User: The target is an HTH iclR-type domain-containing protein from Microbacteriaceae.

Target sequence: MADLSCLELQLALNTVEGVELMRALDSGPLTLSDLGRHTGVDVLPLARITRTLMGYGVLVRRQNGEYARTDISAREAVAH

Starting antibody Fv, numbered sequentially along each chain: VH: QVQLQQSGAELVKPGASVKLSCKASGYTFTDYPMNWVRQRPEQGLEWIGWIVPRNGKAQYNEKFKGKATLTTDTSSSTAYMQLSRLTSEDSAVYFCARIDYPPMNVYWGQGTLVTVSA VL: DIVMTQSPATLSVTPGDRVSLSCRASQSIGNRLHWYQQKSHESPRLLIKYAGQLASGIPSRFSGSGSGSDFTLSINSVEPEDVGVYYCQNDATQSLTFGAGTKLELK

The predicted pose of the binder on its target:
């Protein structure tokens, strides 16, 4: 059983910033500004984390600029 | 039910500092940022800043940097705002507010009157 | 920073009037525009969220419209209890900004 995931994805999800971002999105889609207000995380780290999570299919960015969780969990994303 | 109970009115002299409190109840304090808003007599609302209780990070309106300092005490579910080097222009009602994102609900404290008088 | 400009500053009305209050943002904010009502000696109260969504418990005589940079709050039949100051507020960025307000008063 492979317990390893992509290092980049694991780093994004296992930081305080990543955990707080995913928690904030539990209640619905948020823009980067909303995520900053929920997490206290600066824009550059937020943009990097969200870009990584979109690359693995964990997040999607809506046309209005909001980020939403997909049905794909971090575990499922690693298995691809 | 969500309630934000603010500390009582303050009468202070110019040059002093004051620390206002906002005690939250009815929700998990660390899950939501707390905002502070000033309203001077016969004037509109001015956003001062917000603080994230879980990590203590705050964002300030540039106008209030150096004037206001936001902190929290998560064990007592209380947000604080310290105002420094008070002048008569700081005389106002100060509100705390929880603003959900996206705004589905907004909860305001009752306001604290600060009067700066010689 | 985004500047919110409200007009008129004061609006004198008779109960039953249909009124419209204007709010203009200095740049496009999409639908990130919210309206608050503040009655004398009270805390503000959320009326309209996301330009056009009625907040919980708000009477249906209130409505909002607009997007981008031009927004309108409408009251289709003013009641005496509607006296107060109305503020628009944008949260398109991490900074929150309020307009200067429109005072609604009875003749």

Reply: Every structure is computed, and every effect is judged from the predicted interface rather than measured.

User: Does H:D31->F + L:Q94->W weaken or strengthen the grip on the target?

Reply: It is predicted to weaken it. H:D31, in CDR-H1, has no steady contact, while L:Q94, in CDR-L3, rests against the target's S33 (target residues carry no prefix). The mutant cannot be placed reliably, so neither aromatic can be singled out. The starting design remains the parent.

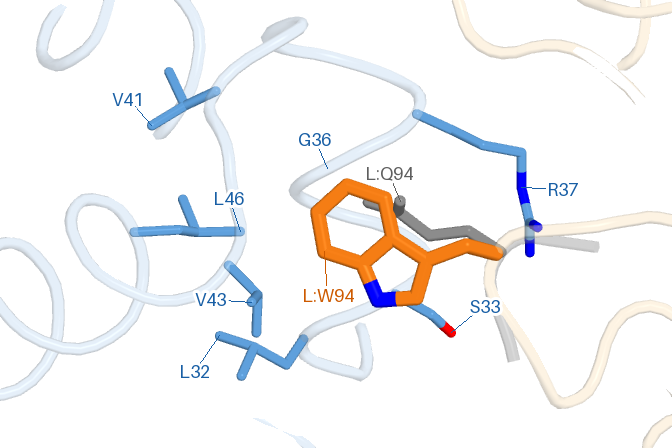
L:Q94->W near target S33, G36 and R37, with the old side chain gray, the new one orange and target residues blue. In every panel, a dashed line is a polar contact in that particular model; the text counts only contacts that most of the models share.

User: Evaluate H:P102->K + L:T93->S: better binder, worse, or equivalent?

Reply: Worse, by prediction. H:P102, in CDR-H3, lies against L30, and L:T93 has a backbone hydrogen bond with R37. The mutant's pose is uncertain. A flexible, charged lysine may suit the leucine less than proline does, but the two mutations cannot be separated.

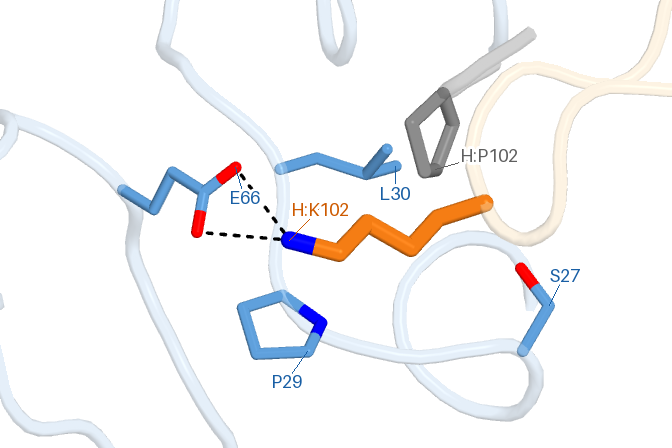
H:P102->K beside target S27, P29, L30 and E66.

User: Does H:D31->F alone compromise recognition?

Reply: Yes, predicted recognition suffers. The aspartate has no steady partner to lose, and the mutant has no dependable pose, so contacts do not explain this. In this parent, phenylalanine is unfavorable even without the light-chain mutation.

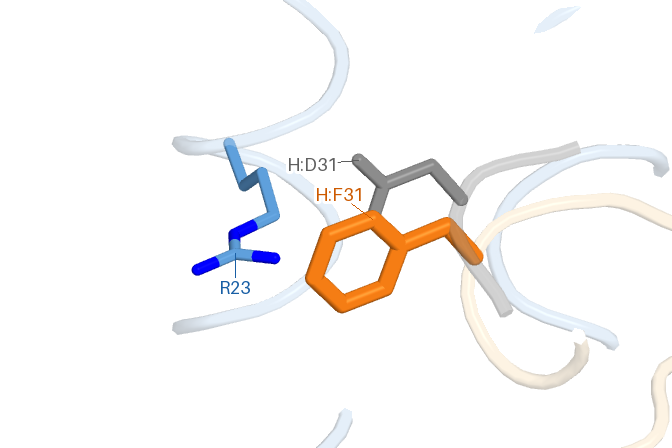
H:D31->F near target R23.

User: Is the H:M104->T + H:V106->G mutant a better binder than the parent?

Reply: No, it is predicted to be poorer. Neither CDR-H3 residue steadily touches the target, and the mutant's placement is unresolved. Smaller side chains and a flexible glycine might deprive the loop of internal support.

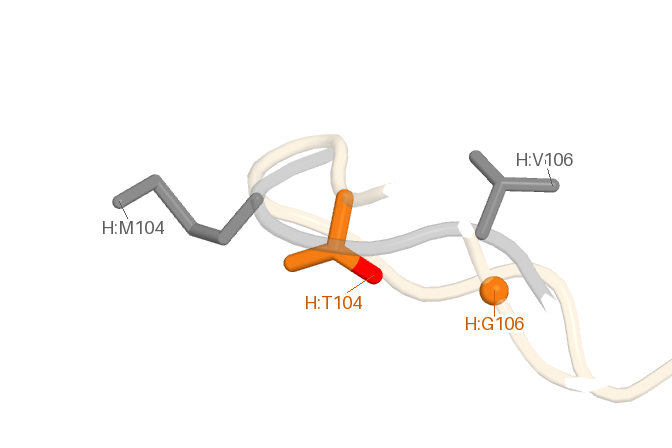
H:M104->T + H:V106->G, with no target residue close enough to draw.

User: Does H:R54->N enhance affinity?

Reply: No, predicted affinity is diminished. H:R54, in CDR-H2, leans on R23 despite their shared positive charge. Asparagine removes that charge, yet no trustworthy pose emerges. The arginine's long side chain may contribute more than the repulsion costs.

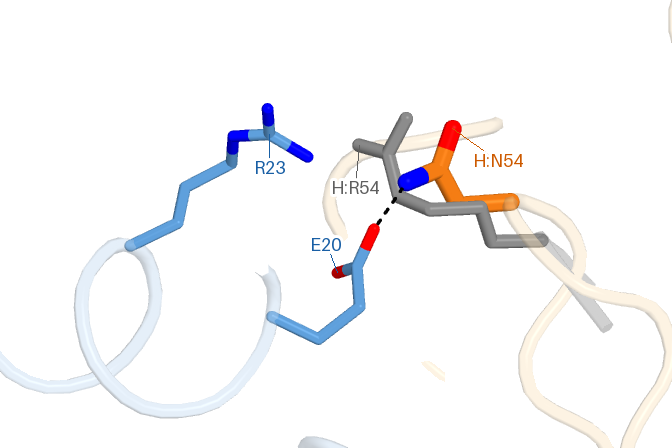
H:R54->N near target E20 and R23.

User: Does H:Y101->N + H:P103->R gain or lose affinity?

Reply: It gains a great deal of predicted affinity and becomes the parent. In CDR-H3, H:Y101 lies across D34, R37 and H38. The asparagine keeps the D34 contact and the backbone hydrogen bond with H38, and adds a hydrogen bond to R37. H:R103 reaches S27, where proline had no steady contact. H:P102 also gains S27 and G28, and H:P33 meets R37. The loop seems to seat better, though the credit belongs to the pair.

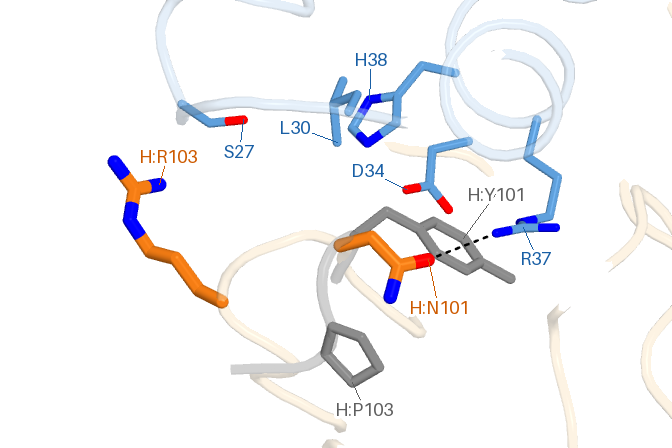
H:Y101->N + H:P103->R with target S27, L30, D34, R37 and H38.

User: Does H:D100->V + H:P102->I loosen or tighten the grip?

Reply: It loosens the modelled grip. The valine presses on H38, which aspartate only grazes, and H:R103 finds a salt bridge with E66. But isoleucine gives up proline's hold on S27, G28 and L30, and H:N101 loses its hydrogen bonds with R37 and H38. The losses apparently outweigh the gains.

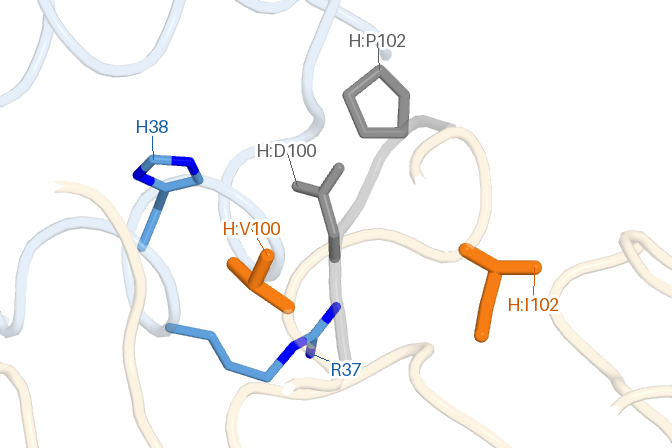
H:D100->V + H:P102->I near target R37 and H38, with the old binder laid onto the new pose.

User: How does H:N101->Y + L:R32->H compare with the parent?

Reply: It is predicted to be a far worse binder. The mutations remove the asparagine that hydrogen-bonds to R37 and the CDR-L1 arginine that forms a salt bridge with D34. Histidine, shorter and mostly neutral, is an unlikely substitute for that bridge, but without a reliable pose this remains inference.

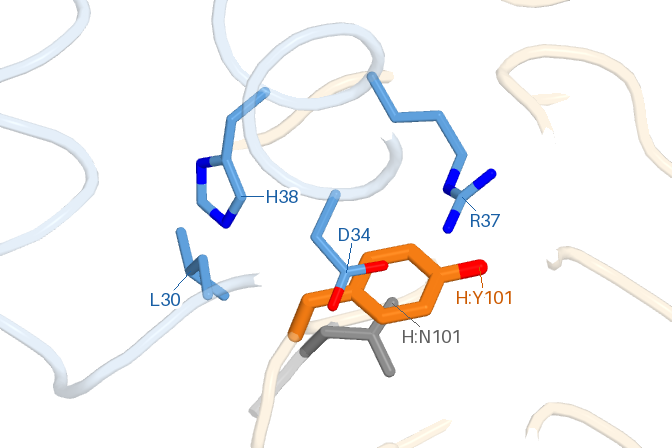
H:N101->Y beside target L30, D34, R37 and H38.

User: Does H:Y32->P + H:P33->A compromise recognition?

Reply: No, predicted recognition improves, and this mutant becomes the parent. In CDR-H1, H:P32 nestles against H38, where tyrosine had no steady contact. H:A33 still touches R37 and adds a backbone-to-backbone hydrogen bond with it, plausibly because alanine has the amide hydrogen that proline lacks. L:Q94 also gains a backbone hydrogen bond with R37, while H:N101 loses its bond to that residue.

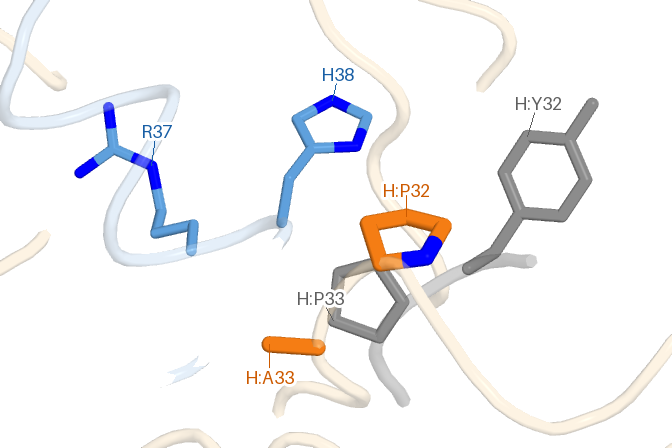
H:Y32->P + H:P33->A against target R37 and H38.

User: Is H:R103->L + L:R32->Y a better binder than the parent?

Reply: No, it is expected to be much poorer. H:R103 touches S27 and L:R32 pairs with D34; both give way to uncharged residues, and the pose becomes uncertain. Losing the positive partner for D34 is a plausible cause, though it is not isolated.

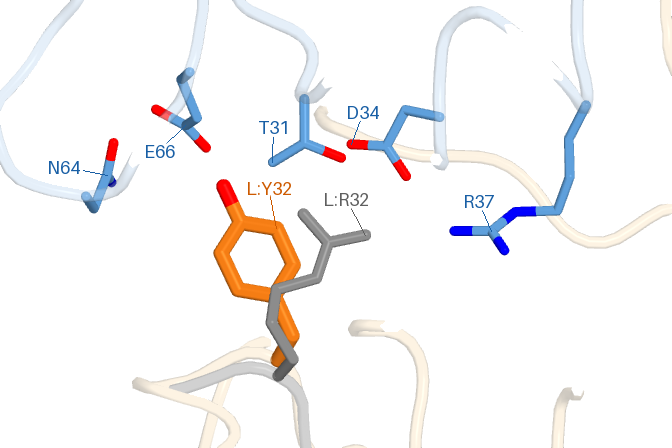
L:R32->Y near target D34, R37 and E66, with the mutant laid onto the parent's pose.

User: Does the H:N55->F mutant show enhanced affinity?

Reply: No, computed affinity falls. H:N55, in CDR-H2, hydrogen-bonds to the backbone of T39. Phenylalanine spreads over V16, E20 and T39, but its ring cannot make that bond. Here a well-placed polar group seems worth more than added surface.

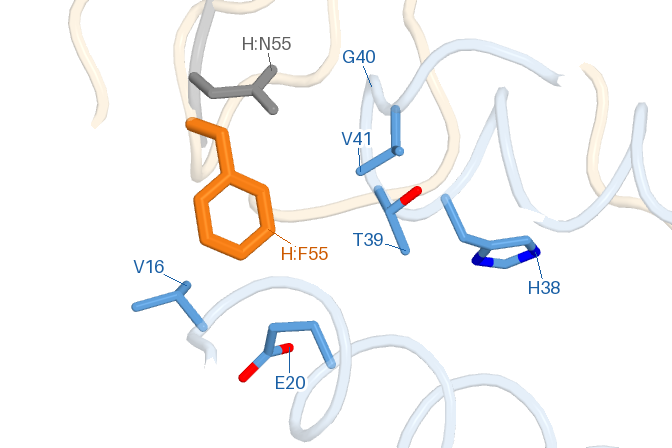
H:N55->F among target V16, E20, T39 and G40.

User: Does H:P102->L + L:T93->A gain or lose affinity?

Reply: It loses much of its predicted affinity. Leucine touches S27, G28 and L30 just as proline does, and alanine keeps the backbone hydrogen bond with R37, so direct contacts explain little. Nearby, H:N101 loses its backbone bond with H38, hinting that proline's rigidity may hold CDR-H3 in shape. The light-chain mutation could also contribute.

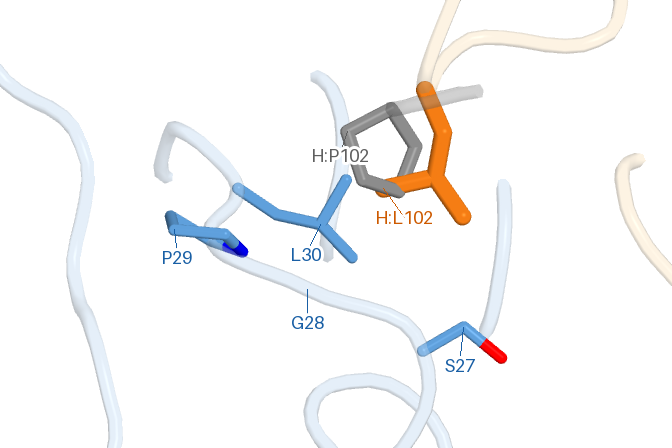
H:P102->L against target S27, G28, P29 and L30.

User: Does H:N101->Y + L:Q94->L weaken or strengthen the grip?

Reply: It weakens the predicted grip. Tyrosine keeps the D34 contact and the H38 backbone bond, and also touches R37. Leucine meets S33, G36 and V43, but glutamine's backbone hydrogen bond with R37 disappears, as does a salt bridge between H:R54 and E20. The extra packing apparently does not repay these polar losses.

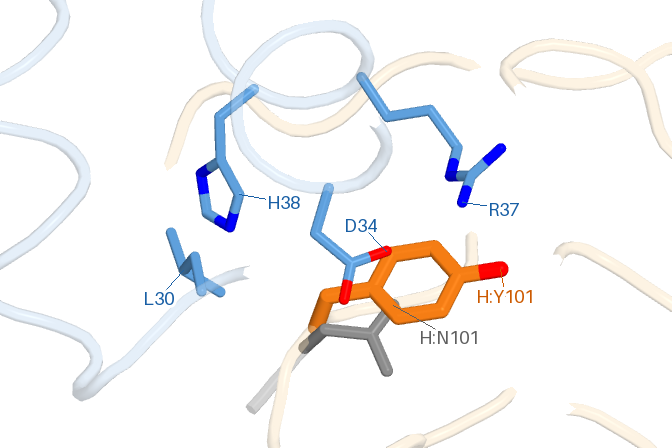
H:N101->Y with target L30, D34, R37 and H38.

User: Evaluate H:D31->F on the present parent: better, worse, or equivalent?

Reply: It is a better binder by prediction, and becomes the parent. Aspartate only brushes H38, whereas phenylalanine lies among the helical residues V16, E17, E20, H38 and T39. H:N55 gains a hydrogen bond to E17 and L:D91 a salt bridge with R37, while H:R54 trades its E20 bridge for contact with V16. The same mutation hurts the starting design, so the intervening CDR-H1 and CDR-H3 changes probably position the ring to use this patch.

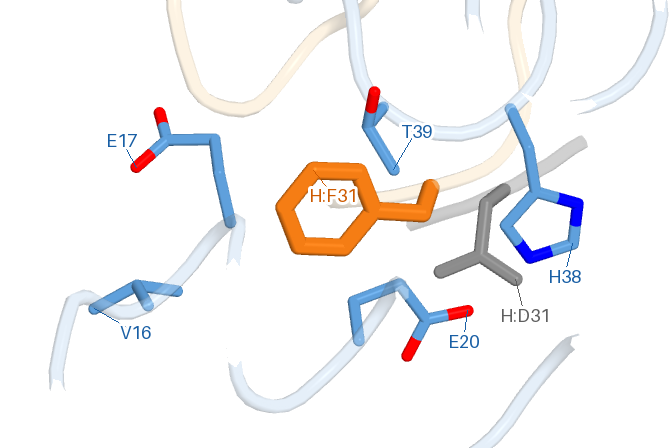
H:D31->F among target V16, E17, E20, H38 and T39.

User: Does H:F31->S + H:P102->K compromise recognition?

Reply: Yes, severely in the prediction. Serine only skims H38, vacating the patch that the ring covers. Lysine retains S27 and L30 but not G28. The H:N55 bond to E17 and a salt bridge between H:K57 and D42 also go, and H:R54's return to E20 does not make up the difference.

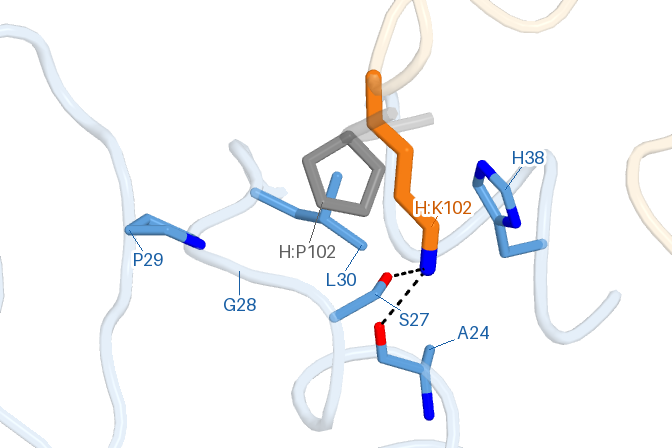
H:P102->K near target S27, G28, P29 and L30.

User: Is L:R32->L + L:D91->E a better binder than the parent?

Reply: No, it is modelled as far poorer. L:R32 forms salt bridges with D34 and E66; leucine merely touches E66. In CDR-L3, glutamate keeps the backbone hydrogen bond with R37 but loses aspartate's salt bridge to it, and sits near both D34 and E66. The pair likely leaves these acids facing a negative charge with no arginine to offset it.

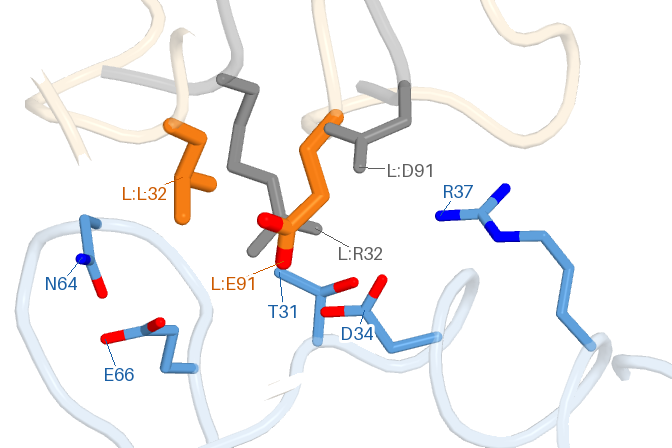
L:R32->L + L:D91->E near target D34, R37 and E66.

User: Does H:F31->M enhance affinity?

Reply: No, predicted affinity is diminished. Methionine keeps E20, H38 and T39 and reaches R23, but lets go of V16 and E17. H:N55 loses its bond to E17, and H:W50 its contact with G36. Hydrophobicity alone seems insufficient; the broad, rigid ring probably fits better.

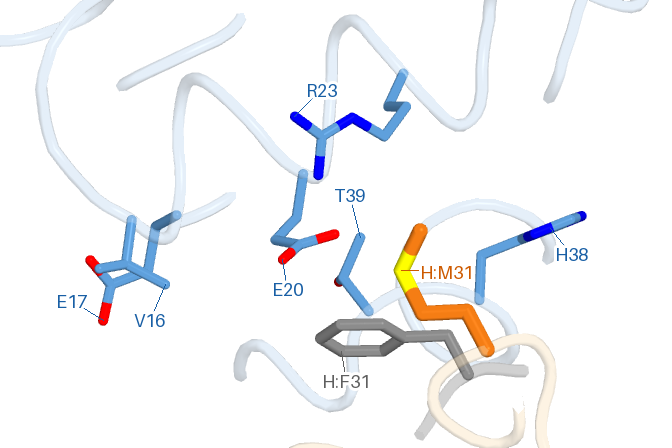
H:F31->M with target V16, E17, E20, R23, H38 and T39.

User: Does H:P32->R + H:A33->H gain or lose affinity?

Reply: It loses heavily in predicted affinity. Arginine gives up proline's H38 contact and lands near the like-charged R23. Histidine touches R37 but lacks alanine's backbone hydrogen bond. H:F31 also slips off V16, E17 and E20, suggesting that the bulkier pair displaces CDR-H1.

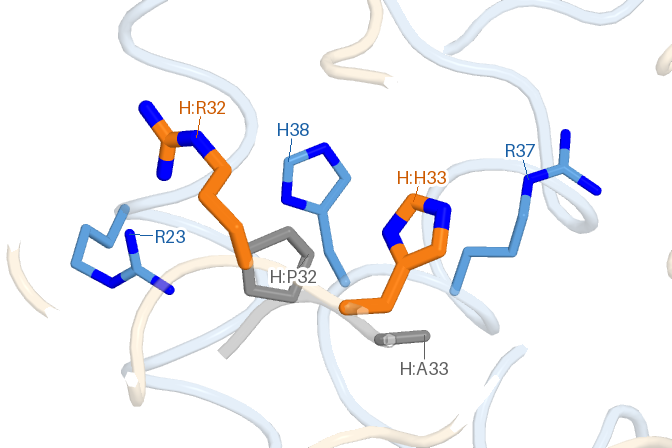
H:P32->R + H:A33->H near target R23, R37 and H38.

User: Which design is best overall, and what does this target want from a binder?

Reply: The best carries H:D31->F + H:Y32->P + H:P33->A + H:Y101->N + H:P103->R. It is predicted to bind far better than the starting design, with a confidently modelled interface.

Final sequence: VH: QVQLQQSGAELVKPGASVKLSCKASGYTFTFPAMNWVRQRPEQGLEWIGWIVPRNGKAQYNEKFKGKATLTTDTSSSTAYMQLSRLTSEDSAVYFCARIDNPRMNVYWGQGTLVTVSA VL: DIVMTQSPATLSVTPGDRVSLSCRASQSIGNRLHWYQQKSHESPRLLIKYAGQLASGIPSRFSGSGSGSDFTLSINSVEPEDVGVYYCQNDATQSLTFGAGTKLELK

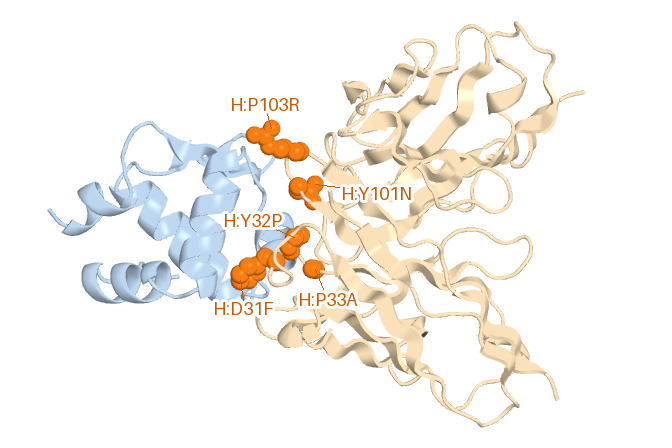
The final complex, with the target pale blue, the binder pale orange and side chains that differ from the start as orange spheres.

The predictions favor a binder that surrounds the helical stretch from D34 to T39. R37 is central, held by backbone hydrogen bonds with H:A33, L:D91 and L:T93, a salt bridge with L:D91, and contact with H:W50 and L:L96. The neighboring acids D34 and E66 suit a long, positive side chain, L:R32.

In CDR-H1, they favor an aromatic H:F31 over V16, E17, E20, H38 and T39, followed by compact H:P32 and H:A33; the ring helps only in the remodelled binder. In CDR-H2, polar H:N55 bonds to E17 and the T39 backbone, and positive H:K57 pairs with D42. In CDR-H3, they favor the small, polar H:N101, introduced together with H:R103, beside D34, and a rigid H:P102 against S27, G28 and L30.

They disfavor trading hydrogen bonds or salt bridges for hydrophobic bulk, and crowding H:32 and H:33. Every mutant replacing H:P102 or L:R32 also fares worse, although each carries another mutation that may share the blame.